# Side-chain replacements in a minibinder against a bacterial gamma-butyrobetaine hydroxylase-like domain

A histidine sits in a loop just beyond the end of a strand, offering a partner both its ring and its backbone for hydrogen bonds. It belongs to our target, a bacterial gamma-butyrobetaine hydroxylase-like N-terminal domain-containing protein.

Here is the target: MQDPKTTPRDVKAPHGGRVMEIRWADGHRSVLPHEVLRGYCPCAHCQGHSGTIKYVPGGDLEMRELQQVGNYALQFTWGDRHDTGIYTYRYLRSLCQCDECKPGFRPPGQS

And here is the 63-residue minibinder we start from: SKNYAFHLFIIIFEYKGKEYTVFFILDRRRGRARMYYSKAAKKLFKKEPKFKRYFEKLFKKFQ

Computed backbone of the complex, before any changes:
């Protein structure tokens, strides 16, 4: 994990908030809504055998726990008790929806 | 009830051409702080305890 674009420096997930922020080693700051994190949970239960990651709505989007997995990933326990997703830092960077990182990427639930 | 934040700090350093990682997790909801380190960092800390002492002192400042 030496790519500064996917090397995190800190992560903030405020209680009662709806976003998680990651500062990366390249100086970029990603703002990741809980709805995006939970809806694109990468676990096999959420994604099944699909060849592409699909949005799957969750229940309660509160982040009850945040855990470090090895040196490469995060794990969350959500308010709906879902806790099976392992989010690599590379995957978390791929969820950044800012115009610079993903022009044209659209989060679910936009109106 | 209390307003909480999870705050994870990730510290990556190089020593003699190898990379090491230390993690501090603050869980303000539960009033807890935890320190984790990569397997490589654990081995380094056993071999050269000055690094462990440094990060333990730093960690206490985050509590």

Every complex we look at is a model, and every outcome is computed from such models rather than measured.

That histidine is H15. The binder's first strand lies alongside the target strand leading up to it, with binder F6, L8 and I10 pairing through their backbones with target A13, V11 and R9. Elsewhere, binder F23 rests against target Q68 and N71, while binder arginines pair with target E62 and E65. Each variant is made from the best so far, the working design, and compared with it.

## H7→S

With H7→S, predicted affinity holds about level. The binder's histidine, in the first strand, leans on target K12, whereas serine only grazes V11 and K12. That side-chain contact seems to contribute little, and we keep H7.

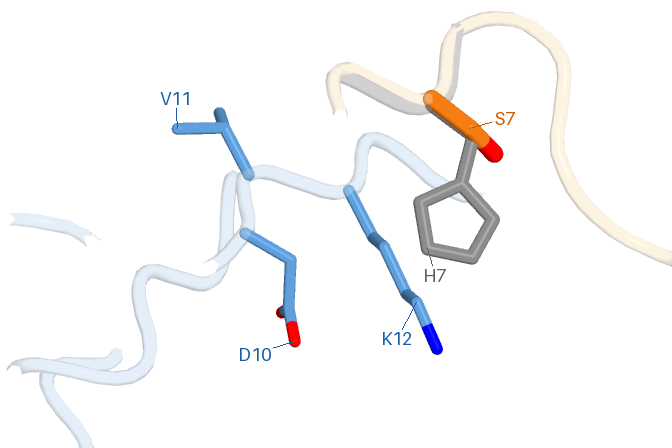
H7→S beside target D10, V11 and K12, with the old side chain gray, the new one orange and target residues blue. Only one of the repeated predictions is pictured each time, with dashes for its possible hydrogen bonds; the text goes by what most predictions agree on, which may be fewer bonds.

## R28→G

R28→G makes the modelled interaction stronger. This binder loop arginine has no lasting contact with the target, but the glycine's backbone hydrogen-bonds to target H15, as the backbones of binder A5 and R29 now do too. Glycine's flexibility may let the loop settle around the histidine. We carry G28 forward.

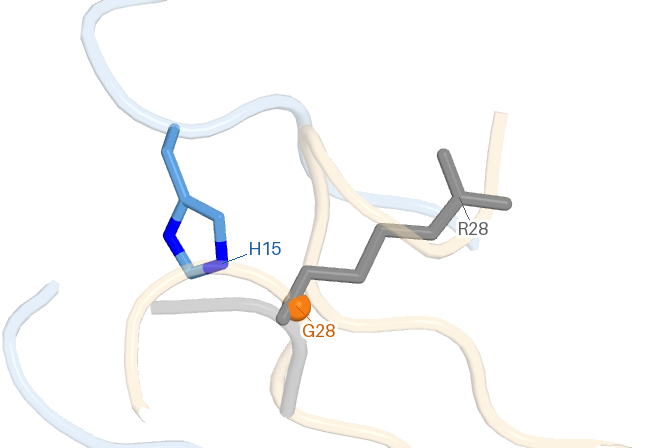
R28→G next to target H15.

## A5→P

A5→P is strongly disfavored by the calculation. Binder A5, early in the first strand, touches target K12 and makes a backbone hydrogen bond to H15; with proline, the binder cannot be placed reliably. Proline lacks an amide hydrogen and restricts the backbone, either of which could upset strand pairing. Alanine stays.

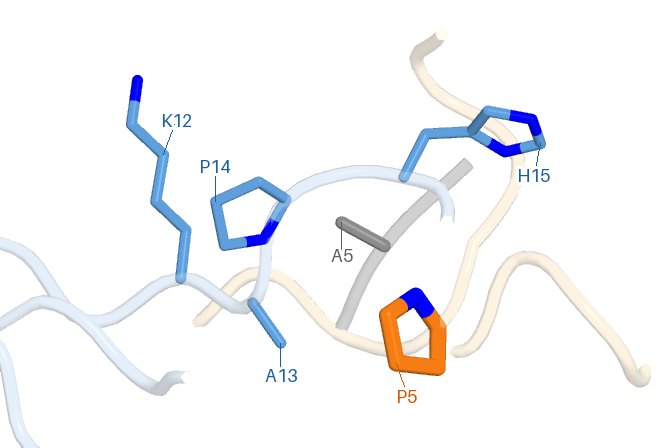
A5→P with target K12, A13, P14 and H15.

## D27→T

Predicted affinity falls sharply with D27→T. The aspartate, in the binder's second strand, hydrogen-bonds to target H15 while lying near the like charge of target E65. Threonine removes that repulsion but makes no stable contact, and binder A5 and F6 also lose contacts with H15. The arrangement around the histidine apparently outweighs the charge penalty, and D27 remains.

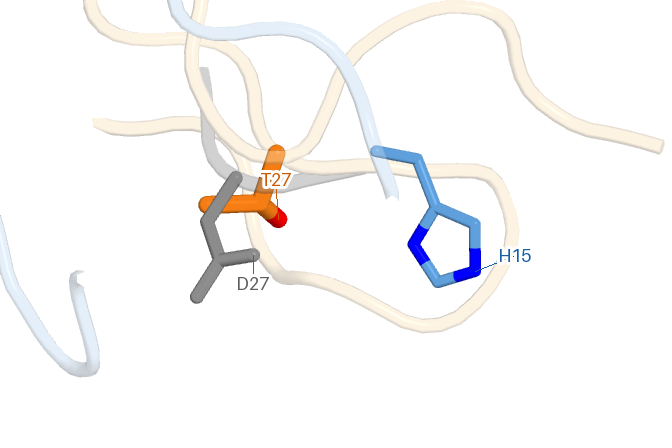
D27→T beside target H15.

## F23→R

F23→R is expected to hurt binding. Like the phenylalanine, this second-strand arginine lies against target Q68 and N71, and it adds hydrogen bonds to Q68 and the backbone of N71. Meanwhile, binder I10 loses its contact with target D10. The new bonds may not repay the cost of taking a charged group partly out of water. We retain F23.

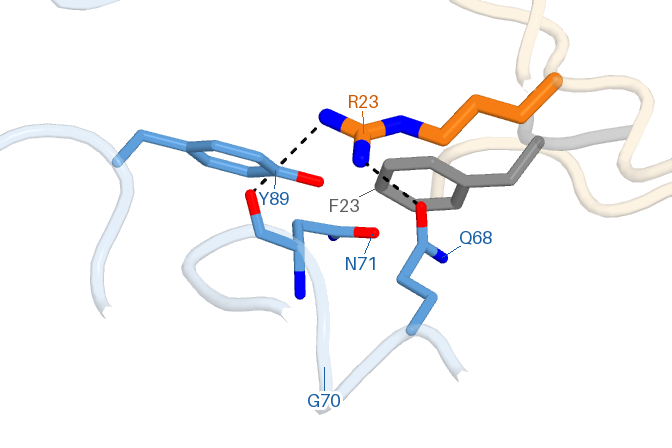
F23→R among target Q68, G70, N71 and Y89.

## Y36→L

Predicted affinity rises with Y36→L. Tyrosine, in the binder's third strand, has no consistent target partner, and leucine merely brushes Q68. Binder I25 actually loses its packing against target Q68, and G28 its bond to H15. The contacts do not explain the gain, but L36 joins the working design.

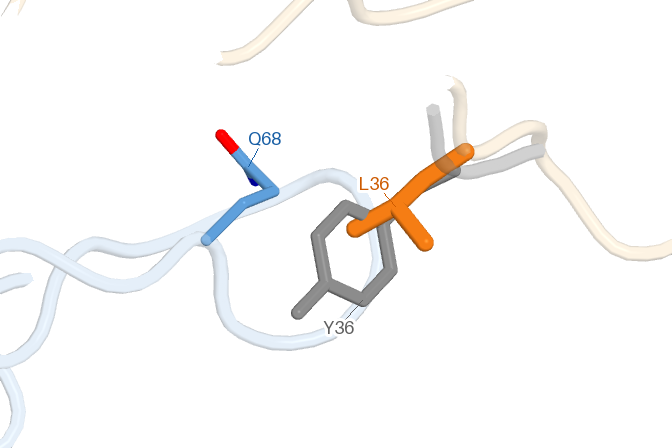
Y36→L near target Q68.

## D27→Y

With D27→Y, the modelled interaction gets much weaker. Tyrosine trades the hydrogen bond to target H15 for a glancing touch on E65. Binder Y4 and F6 lose contacts with H15, and A5 with target K12, although binder I10 gains one with target Y89. Both a small and a large substitute now disturb the same region, suggesting that aspartate's bond helps organize it. We keep D27.

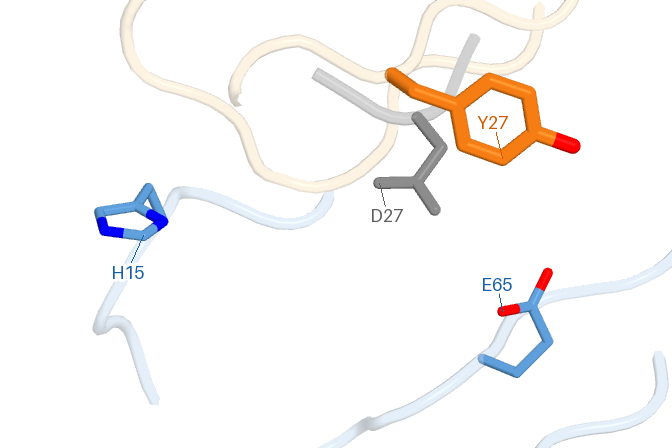
D27→Y with target H15 and E65.

## A5→S, F6→Y and G28→D

Together, A5→S, F6→Y and G28→D lower predicted affinity steeply. Binder F6 nestles among target A13, H15 and the stretch from M63 to L66. Tyrosine keeps the strand pairing and hydrogen-bonds to the L66 backbone, but packs against L66 alone.

Serine pairs with target A13 and rests on H15, in place of alanine's K12 contact and H15 bond. Aspartate loses glycine's faint touch on H15, and binder D27's bond to that histidine goes too. Poorer packing at position 6 is a plausible cause, though we cannot separate the three replacements. None is kept.

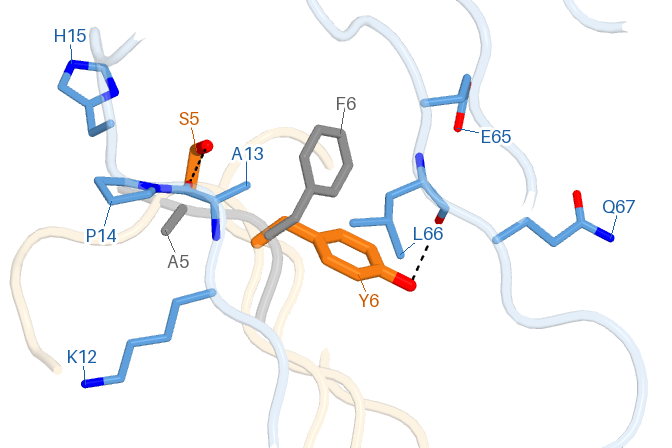
F6→Y and A5→S with target K12, A13, P14, H15, E65, L66 and Q67.

## F23→W

F23→W leaves the modelled interaction essentially unchanged. Tryptophan preserves the contacts with target Q68 and N71, reaches G70 and hydrogen-bonds to Q68. There seems to be room for a larger ring but no clear reward, so F23 stays.

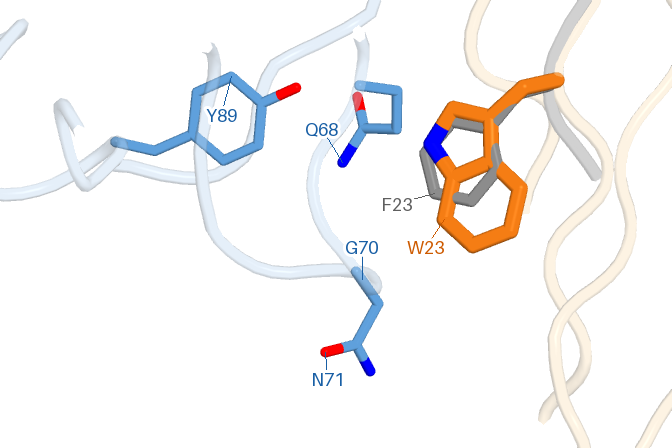
F23→W among target Q68, G70, N71 and Y89.

## F9→K, I10→V and I25→L

The combination of F9→K, I10→V and I25→L is favored by the calculation. In the first strand, lysine only skims target R9 and D10, as phenylalanine does. Valine keeps the backbone bond to target R9 and the packing against P8 and R9, but gives up D10. In the second strand, position 25 shifts its light contact from target Q68 to L66.

The binder's N-terminal end also rearranges. N3 takes over Y4's backbone pairing with target H15, Y4 settles against target K12 and A13, and A5 loses its K12 contact and H15 bond. Lysine may suit a largely unengaged position better than an oily ring, but no single replacement can take the credit. All three go forward.

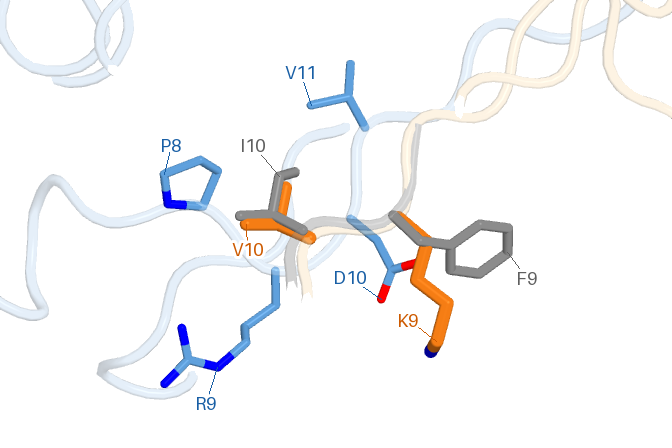
I10→V and F9→K along target P8, R9, D10 and V11.

## L8→K, E19→N and F23→Y

The set L8→K, E19→N and F23→Y is expected to hurt binding badly. In the working design, binder L8 pairs with and packs against target V11, E19 grazes target M1 and Q2, and F23 covers target Q68 and N71. The variant yields no trustworthy binding geometry, so its contacts are unknown. A charge against hydrophobic V11 is a reasonable suspect, though it is not tested alone. We adopt none of the three.

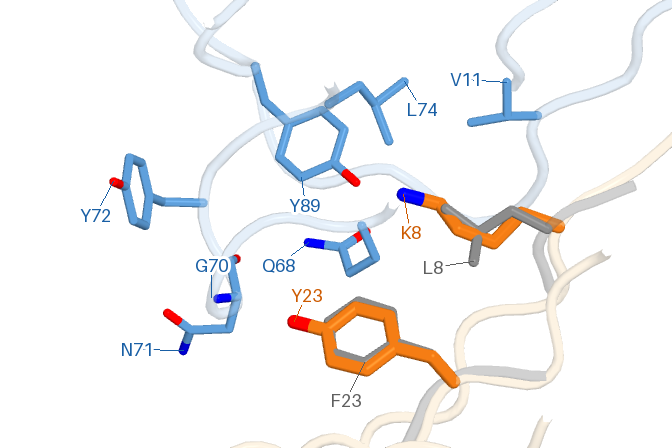
L8→K and F23→Y, laid onto the earlier design's pose, with target V11, Q68, G70, N71, Y72, L74 and Y89.

## K9→R

The calculation is about indifferent to K9→R. Where the binder's lysine hardly reaches target R9 and D10, arginine forms a salt bridge with D10. Ion pairs exposed to water often bring little net benefit, which may be the case here. Lysine remains.

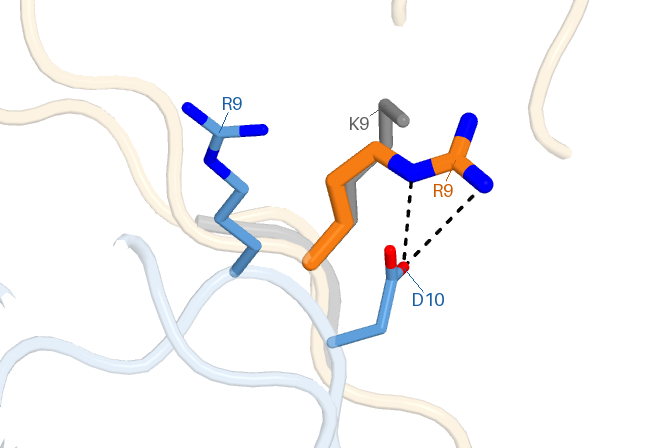
Binder K9→R opposite target R9 and D10.

## A5→D

A5→D strengthens the modelled interaction. By now, the alanine pairs with the backbone of target A13 and rests against H15. Aspartate keeps both contacts and adds a side-chain hydrogen bond to H15, while binder Y4 loses a backbone bond to it. A short hydrogen-bond acceptor seems well placed to reach the histidine without disturbing the strand. D5 enters the working design.

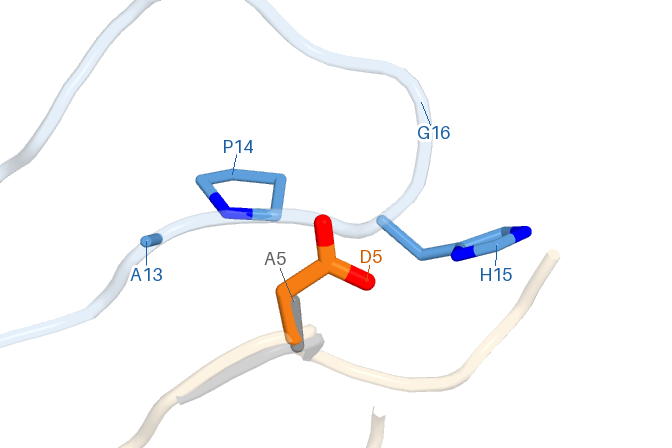
A5→D with target A13, P14, H15 and G16.

## D5→R, I12→V and F23→K

With D5→R, I12→V and F23→K, predicted affinity falls a long way. Arginine keeps the strand pairing but loses the hydrogen bond to target H15, bonding instead to the backbone of R64. Valine, in the first strand, packs against target R9, which isoleucine only grazes. Lysine hydrogen-bonds to target Q68 and N71 but no longer packs on N71.

Among other shifts, binder K9 gains a salt bridge to target D10 and binder R29 loses one to target E62. Earlier variants cast suspicion on both the lost H15 bond and the positive charge at position 23, but their shares are unknown. The working design stands.

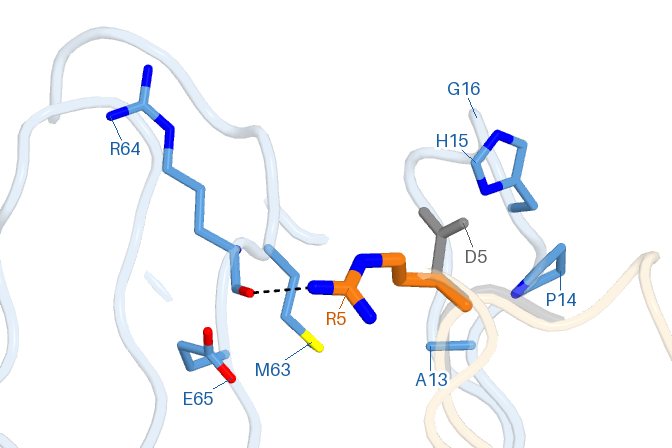
D5→R with target A13, P14, H15, G16, M63, R64 and E65.

## F23→Q

F23→Q makes little difference to predicted affinity. Glutamine still lies against target Q68, and it exchanges the ring's packing on N71 for hydrogen bonds to N71 and the G70 backbone. Binder T21 and L36 gain contacts with N71 and Q68, respectively. Together these may offset the missing ring. We keep phenylalanine.

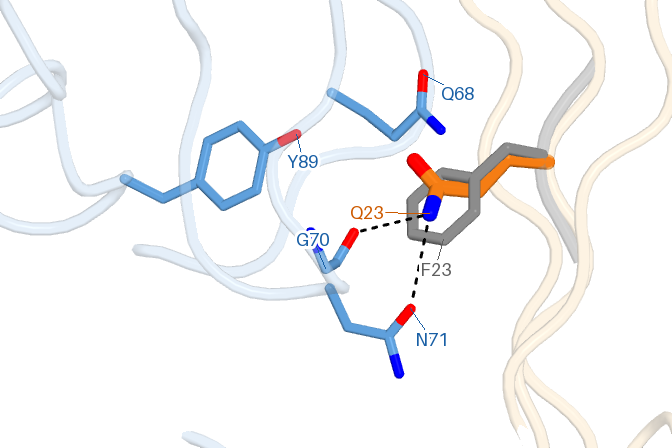
F23→Q among target Q68, G70, N71 and Y89.

## R30→K

After R30→K, the modelled interaction is about as strong as before. This binder loop arginine both leans on target E65 and forms a salt bridge with it; lysine keeps just the bridge. The positive charge appears sufficient, and R30 stays.

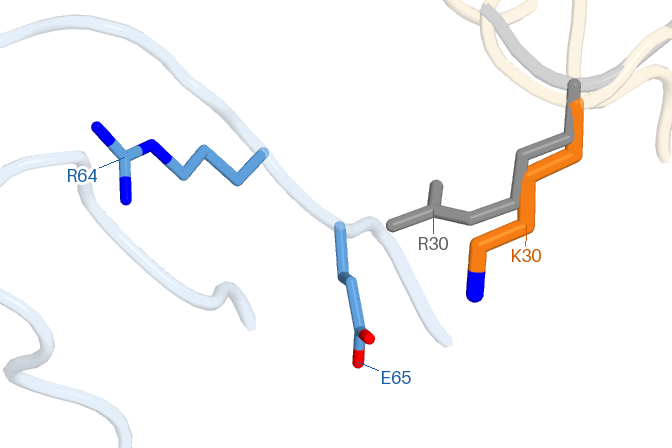
R30→K beside target R64 and E65.

## The final design and what this target wants

The best design overall carries A5→D, F9→K, I10→V, I25→L, R28→G and Y36→L. Its predicted affinity is far above the starting design's, and its interface is modelled with confidence.

Here is its sequence: SKNYDFHLKVIIFEYKGKEYTVFFLLDGRRGRARMLYSKAAKKLFKKEPKFKRYFEKLFKKFQ

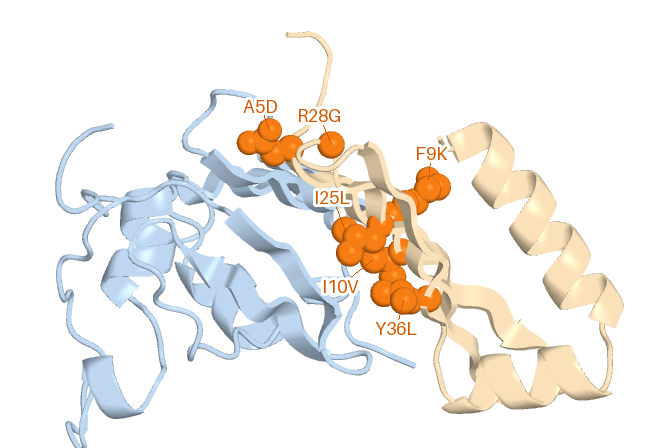
The whole final complex, with the target pale blue, the binder pale orange and side chains that differ from the start as orange spheres.

The predictions favor a binder that extends the target's sheet, with binder positions 5 and 6 pairing with target A13, position 8 with V11 and position 10 with R9. The preferred strand presents hydrophobic side chains: phenylalanine at 6, leucine at 8 and valine at 10, although these positions are varied only in combinations. Proline at 5 is strongly disfavored, as are the combinations containing tyrosine at 6 or lysine at 8.

Around target H15, the calculation prefers aspartate at binder position 5 and glycine at 28. It also prefers aspartate at 27 to threonine or tyrosine, even though that residue is not among the final design's direct contacts. Leucine is favored over tyrosine at 36, for reasons the contacts leave open.

Against target Q68 and N71, binder position 23 is predicted to do best uncharged: phenylalanine, tryptophan and glutamine fare alike, while arginine and the combination containing lysine fare worse. Finally, positive side chains at binder positions 29 and 30 complement target E62 and E65, and at 30 the predictions accept either arginine or lysine.